# Nanobody variants against dihydroneopterin aldolase

Target, dihydroneopterin aldolase from Gallionellaceae: MPHVQRHEGIKLFAIIGVYEWEREAVRPLVFDVQLASERPLDLDRVEVAGRLSDWLIPCRYRLLEAQAEYLAQCMFRHWACSRVVLGIEKPGALGELARVGIRIARTR

Starting nanobody: EVQLVESGGGLVQPGRSLTLSCAASGFFVFTFSAGWYRQAPGKQRELVAAIYRDSTKYADSVKGRFTISRDNAKNSIYLQMNSLRPEDTALYYCAARFPLSREYYWGQGTQVTVSS

Predicted starting complex, target first:
Amino acid sequence: MPHVQRHEGIKLFAIIGVYEWEREAVRPLVFDVQLASERPLDLDRVEVAGRLSDWLIPCRYRLLEAQAEYLAQCMFRHWACSRVVLGIEKPGALGELARVGIRIARTR
Amino acid sequence: EVQLVESGGGLVQPGRSLTLSCAASGFFVFTFSAGWYRQAPGKQRELVAAIYRDSTKYADSVKGRFTISRDNAKNSIYLQMNSLRPEDTALYYCAARFPLSREYYWGQGTQVTVSS
């Protein structure tokens, strides 16, 4: 059976947005990461947050979907994982009663 | 929500040591540039020490006497202050800034007084 690990509620800052002015400054995002692997990866939450933070530094995407695809590929390149589930949420993007986000699942 | 809480300040004699602590919540301190600033009465706030990943930076006035460190398990940073001098007297603030952000998150400060 594959090994599965979950790292949820990772708060980071990144550049994302449809409009150019949105891409001039970072904004908070919340990441949920689920990794499946054939062998144990021994990743802790701090390591996952640090790698995501590093991979986000060059990001200038308009859409969360594109950012998620990029991050999934980074995870496959860097970790020996066979499947990733990645959630990205913009806290408070549509007021306090609504959340804007995506969730993707990708297999190597 | 990002919060920083300092502790460990107090009154000490010149030449003695003191350790400041800063507990962070709402984010992983490892992903931020974090550090200590200080402000003496009538002076501007100045950087004392900063840490980002494995890199550290110190003000010239404290090099060799002060050491910044981070404990990822406790999500905290520390400032070890040795050979304290009266001019180190100030309100010490913990601060953090995410890379590429212009915004700093600040603690409330902890007073350090070095006097006979």
């Amino acid at each position: 059976m594959p090994h599965v690990q979950r790292h949820e509620g990772i708060k980071l800052f990144a550049i994302i947005g449809v409009y150019e002015w949105e891409r001039e400054a970072v904004r908070p995002l919340v990441f949920d990461v689920q990794l499946a692997s054939e062998r144990p990866l021994d990743l802790d939450r701090v390591e996952v947050a640090g790698r995501l933070s590093d991979w986000l530094i060059p990001c200038r995407y308009r859409l969360l979907e594109a950012q998620a695809e990029y991050l999934a590929q980074c995870m496959f390149r860097h970790w020996a994982c066979s499947r990733v589930v990645l959630g990205i949420e913009k806290p408070g993007a549509l007021g306090e009663l609504a959340r804007v986000g995506i969730r993707i699942a990708r297999t190597r | 929500e990002v919060q920083l809480v300092e502790s460990g300040g107090g009154l000490v004699q010149p030449g003695r040591s003191l350790t400041l602590s800063c507990a962070a919540s709402g984010f992983f301190v490892f992903t931020f540039s974090a550090g200590w600033y200080r402000q003496a009465p009538g002076k501007q706030r100045e950087l004392v020490a900063a840490i980002y990943r494995d890199s550290t930076k110190y003000a010239d006035s404290v090099k060799g006497r002060f050491t910044i460190s981070r404990d990822n398990a406790k999500n905290s940073i520390y400032l070890q202050m040795n050979s304290l001098r009266p001019e180190d007297t100030a309100l010490y603030y913990c601060a953090a800034r995410f890379p590429l952000s212009r915004e700093y998150y600040w603690g409330q400060g902890t007073q350090v007084t070095v006097s006979s």

The site on the target combines a strand carrying K11, L12 and F13 with a helical surface running from V46 to I57. Binder F32 and F98 lie against target F13, while binder F30, T31, N72 and L100 meet the helical surface and binder R53 forms a salt bridge with target D54.

Every structure and outcome here is a computed prediction, and none comes from an experiment. Numbering is sequential along each chain and follows no antibody scheme. All edits are in the binder, and each mutant is built on and compared with the best design so far, called the reference.

## 1. F32W

F32W in CDR1 gives a large predicted loss. The phenylalanine rests on target F13, whereas the tryptophan mutant cannot be placed reliably on the target. The larger ring may not fit there.

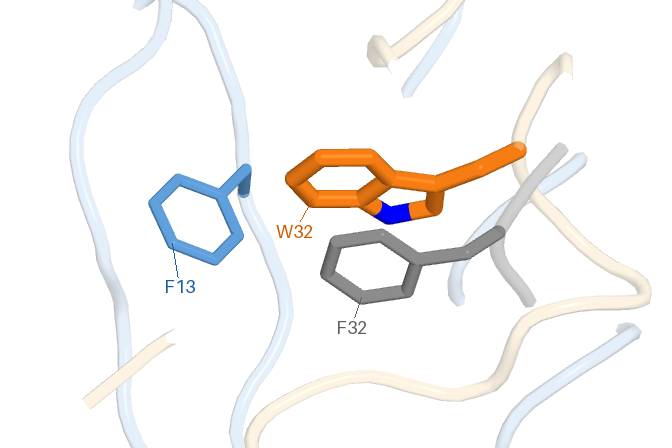
F32W beside target F13, with the old side chain gray, the new one orange and target residues blue. Each close-up shows one of several predicted models, with close polar atoms joined by dashes; the discussion ignores those that don't recur across predictions.

## 2. F32L and F98W

Pairing F32L with F98W in CDR3 also brings a large predicted loss. Both original rings contact target F13, and no dependable complex emerges once they are replaced. This mutant cannot separate the effects of its edits.

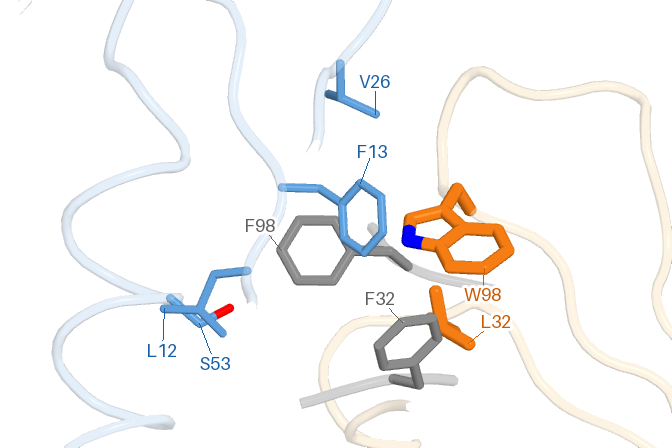
F32L and F98W with target L12, F13, V26 and S53.

## 3. F28L and F30I

The CDR1 edits F28L and F30I yield a predicted gain, and both enter the reference. Binder F28 contacts target I10, R45 and A49, of which leucine retains only R45. Isoleucine at 30 preserves the packing against target V46 and G50.

Elsewhere, binder Y52 gains a hydrogen bond to target D54, and binder R53 settles against target G50, though near the like charge of target R51. Binder F32 loses contact with target F13. The smaller side chains may let CDR2 sit better on the helix, but neither edit can be credited alone.

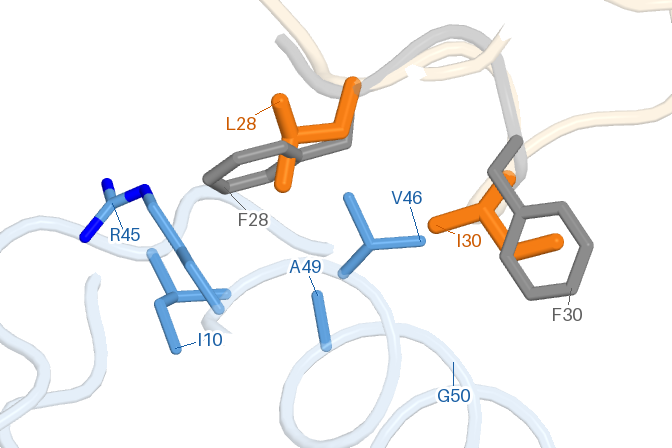
F28L and F30I with target I10, R45, V46, A49 and G50.

## 4. P99Y

A large predicted loss follows P99Y in CDR3. Proline sits against target I57, while tyrosine leaves the binding mode uncertain. The loop may depend on proline's compact shape or its restraint of the backbone.

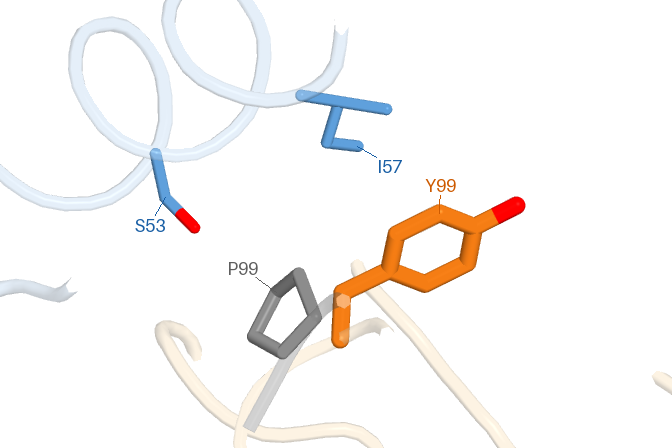
P99Y with target S53 and I57.

## 5. L100D

L100D, also in CDR3, produces a large predicted loss. Leucine lies against target I15 and I57, and the aspartate mutant finds no convincing placement. Burying a charge against these hydrophobic side chains is probably costly.

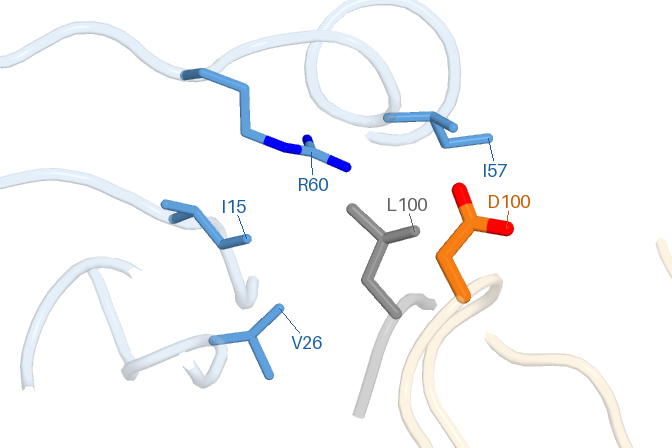
L100D with target I15, V26, I57 and R60.

## 6. F27L and R53N

Together, F27L in CDR1 and R53N in CDR2 cause a large predicted loss. Binder F27 spans target K11, L12 and F13. Binder R53 touches target G50, hydrogen-bonds to its backbone and pairs with target D54. The mutant has no reliable bound structure, and either edit could be responsible.

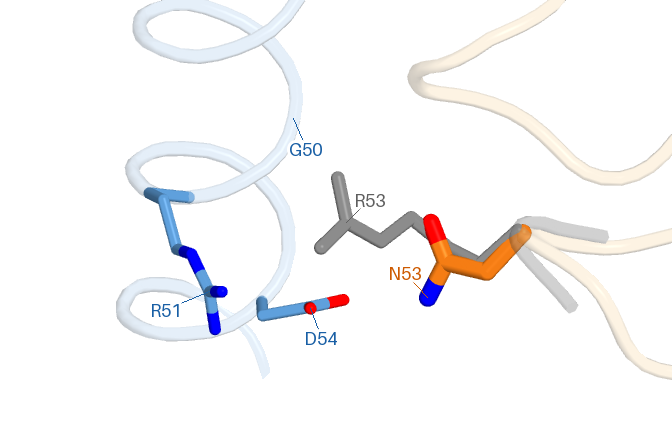
R53N laid onto the reference pose, with target G50, R51 and D54.

## 7. R53N

R53N alone is enough for a large predicted loss. Even with binder F27 intact, the complex is poorly defined. Asparagine is neutral and shorter than arginine, so giving up the salt bridge to target D54 probably outweighs any relief from repulsion by target R51.

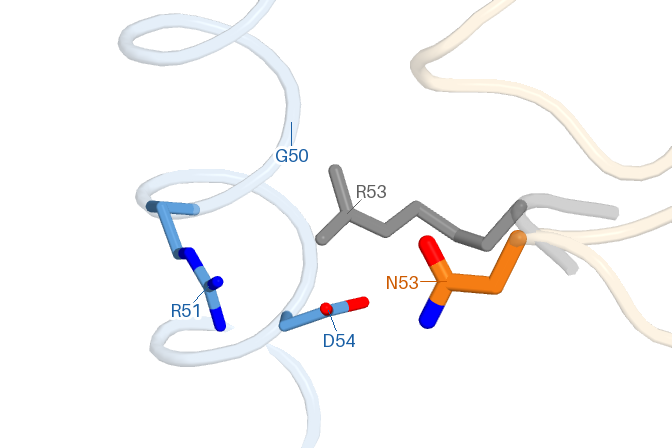
R53N on the reference pose, beside target G50, R51 and D54.

## 8. F98H

With F98H comes a predicted gain, and the edit is carried forward. Phenylalanine contacts only target F13. Histidine keeps that contact, adds a hydrogen bond to the F13 backbone and reaches target V26. Binder F32 also returns to target F13, although binder L28 leaves target R45 and binder T31 leaves target L12 and A49. A ring that can both pack and hydrogen-bond appears well suited to this strand.

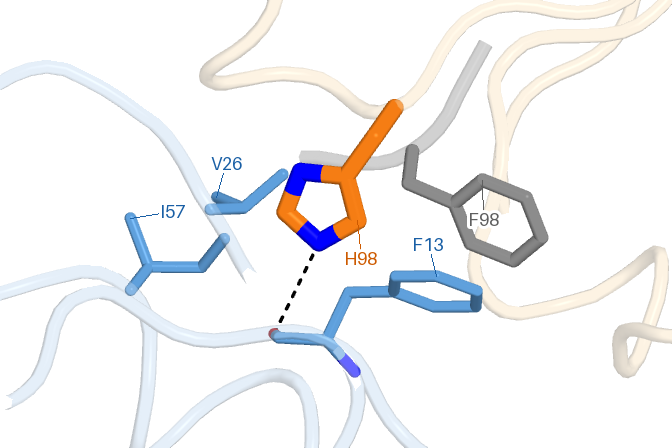
F98H with target F13, V26 and I57.

## 9. F32Q and R53T

Combining F32Q and R53T results in a large predicted loss. The edits remove a ring from target F13 and the arginine from target G50 and D54, and no credible arrangement is found. Given mutant 7, losing the arginine may suffice, so the effect of glutamine is unresolved.

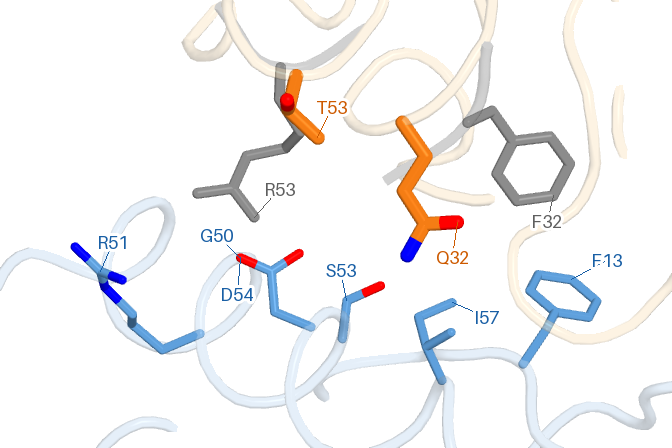
F32Q and R53T laid onto the reference pose, with target residues including F13, G50 and D54.

## 10. L28N and L100K

The mutant carrying L28N and L100K shows a large predicted loss. Binder L28 only grazes target I10, K11, L12 and A49, whereas binder L100 nestles against target I15, V26 and I57. The mutant's position on the target is unclear. Lysine's charge plausibly suits that hydrophobic patch poorly, but asparagine may also contribute.

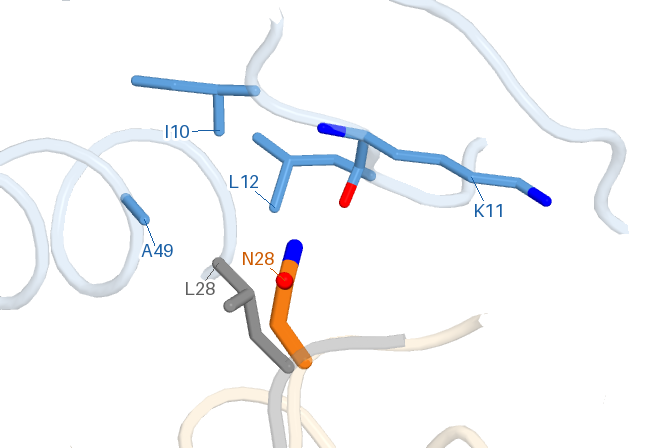
L28N laid onto the reference pose, with target I10, K11, L12 and A49.

## 11. F32Y

F32Y leads to a predicted loss. Tyrosine meets target F13 as phenylalanine does, but binder H98 no longer packs against that residue. The added hydroxyl may crowd the side chains gathered there.

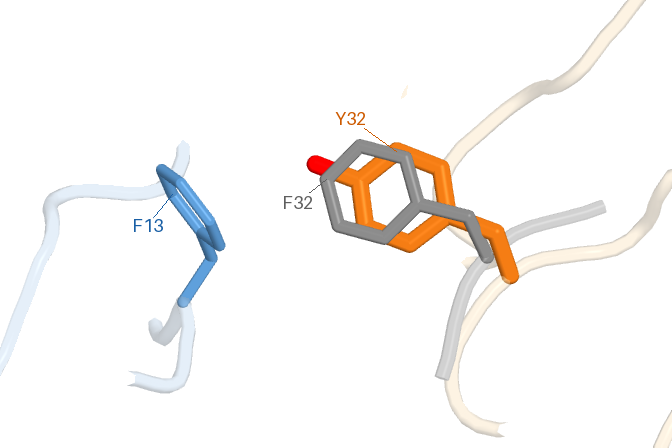
F32Y with target F13.

## 12. L28N

On its own, L28N gives a large predicted loss. Leucine and asparagine both merely brush target I10, K11 and A49, and only a faint contact with target L12 disappears. The contacts do not explain a loss this large; leucine may help shape CDR1.

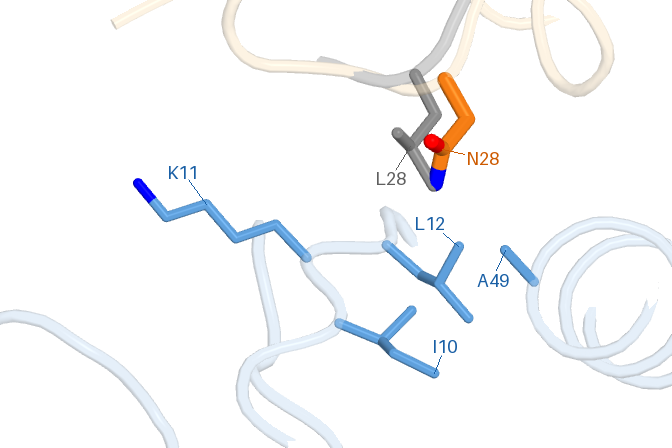
L28N with target I10, K11, L12 and A49.

## 13. P99N

For P99N, the predicted loss is large. Proline's packing against target I57 dwindles to a marginal contact with asparagine, although binder T31 regains target L12. Both replacements tried here fare badly, consistent with proline holding CDR3 in a useful shape.

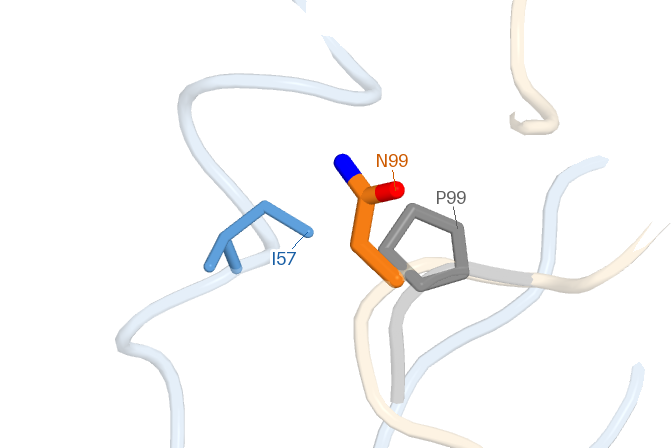
P99N with target I57.

## 14. F32L

F32L alone delivers a predicted gain and joins the reference. Leucine maintains the contact with target F13. Binder V2 now reaches that residue too, and binder F27 gains target K11 and L12, while binder H98 loses its hydrogen bond to the target backbone.

A smaller hydrophobic side chain may let its neighbours close around the strand, which fits the losses with tyrosine and tryptophan. The result also points to F98W as the problem in mutant 2, though the reference has since changed.

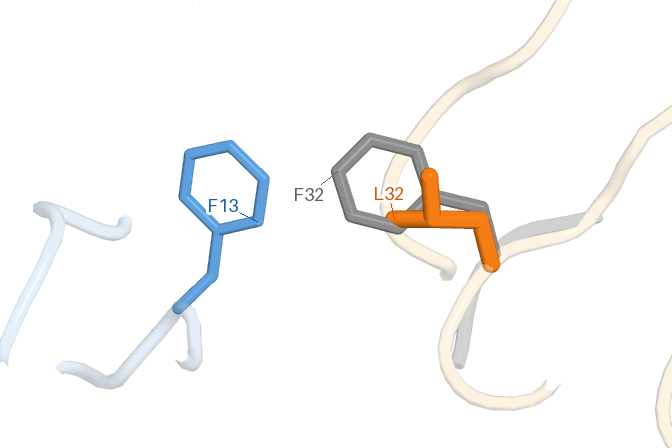
F32L with target F13.

## 15. L28Y and S33E

L28Y with S33E, both in CDR1, incurs a predicted loss. Where leucine only skims target A49, tyrosine contacts target R45, V46 and A49 and hydrogen-bonds to R45. Binder position 33 has no stable target contact before or after. However, binder I30 loses target V46, and binder T31 loses target L12 and A49. The new contacts may come at their neighbours' expense, but neither edit is isolated.

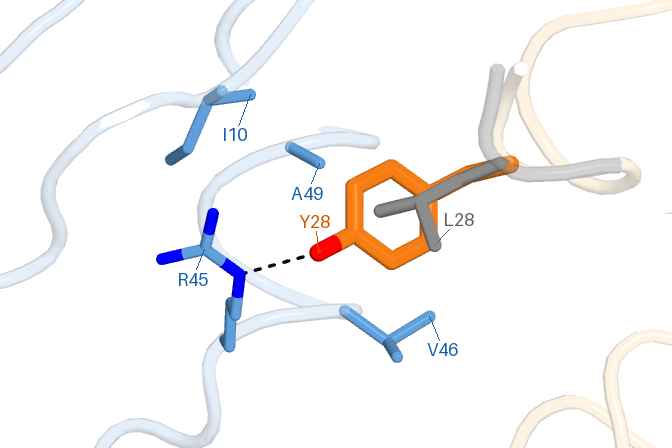
L28Y with target I10, R45, V46 and A49.

## 16. R53Y

R53Y brings a large predicted loss. Arginine's links to target G50 and D54 give way to a complex that cannot be modelled with confidence. As with asparagine and threonine, the missing positive charge is a likely cause.

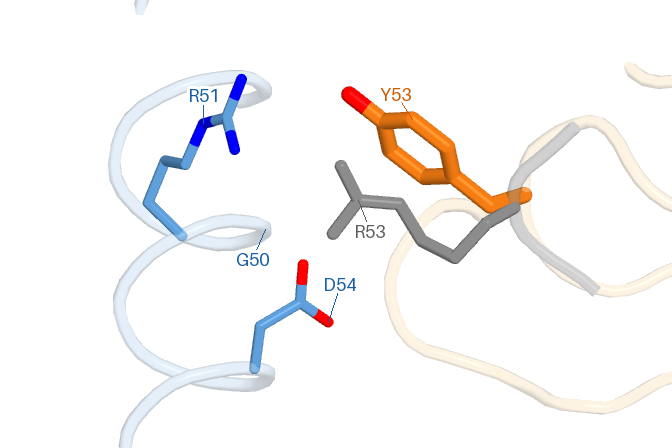
R53Y laid onto the reference pose, with target G50, R51 and D54.

## 17. H98I

The outcome of H98I is a large predicted loss. Isoleucine keeps histidine's contact with target F13 but not with target V26, and binder V2, L32 and Y105 all lose target F13. New hydrogen bonds from binder Y52 to target S53 and D54 apparently cannot compensate for the disrupted cluster.

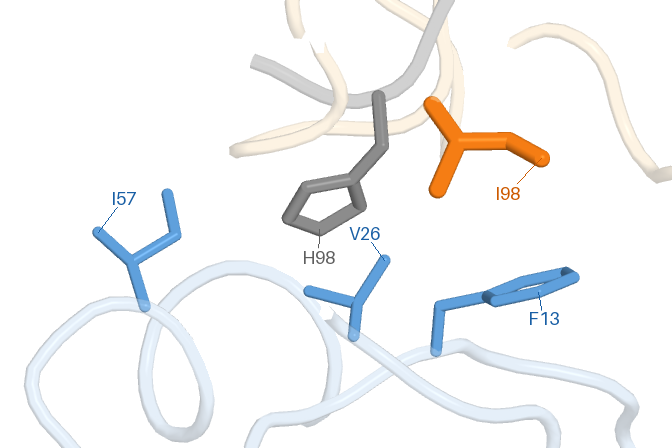
H98I with target F13, V26 and I57.

## 18. Y105L

Y105L in CDR3 causes a large predicted loss. Tyrosine lies against target F13, whereas leucine makes no lasting target contact, and binder V2 loses target F13 as well. The aromatic ring probably supplies reach that leucine lacks.

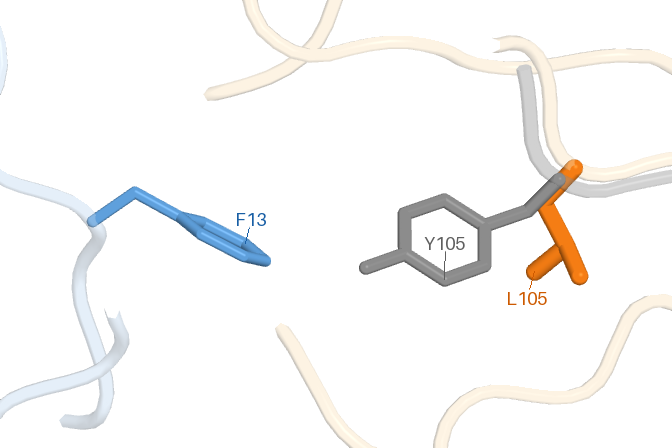
Y105L with target F13.

## What the target wants from a binder

The best design is mutant 14, which carries F28L, F30I, F32L and F98H. It shows a large predicted gain over the start, and its interface is modelled with confidence.

Final nanobody: EVQLVESGGGLVQPGRSLTLSCAASGFLVITLSAGWYRQAPGKQRELVAAIYRDSTKYADSVKGRFTISRDNAKNSIYLQMNSLRPEDTALYYCAARHPLSREYYWGQGTQVTVSS

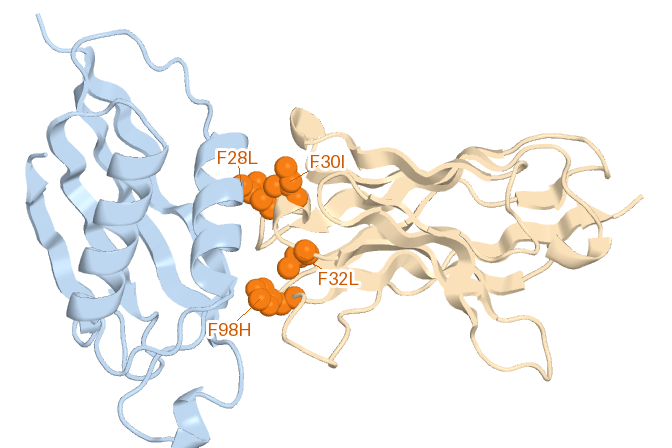
The final complex, with the target pale blue, the binder pale orange and side chains that differ from the start as orange spheres.

The predictions favor surrounding target F13 with binder V2, F27, L32, H98 and Y105. Within this cluster they prefer a modest hydrophobic side chain at 32, histidine's small polar ring at 98 and an aromatic ring at 105.

Along the helical surface, they favor binder R53 for its salt bridge to target D54 and its hydrogen bond to the backbone of target G50. Binder I30 and N72 cover target V46, and binder T31 bridges strand and helix. Binder P99 and L100 supply nonpolar packing against target I57, and leucine is favored at binder position 28 despite little direct contact.

The predictions argue against larger rings at binder position 32, neutral replacements at 53, asparagine at 28, loss of the proline at 99 and charge at 100. They also suggest that extra hydrogen bonds are a poor trade when the surrounding packing is lost.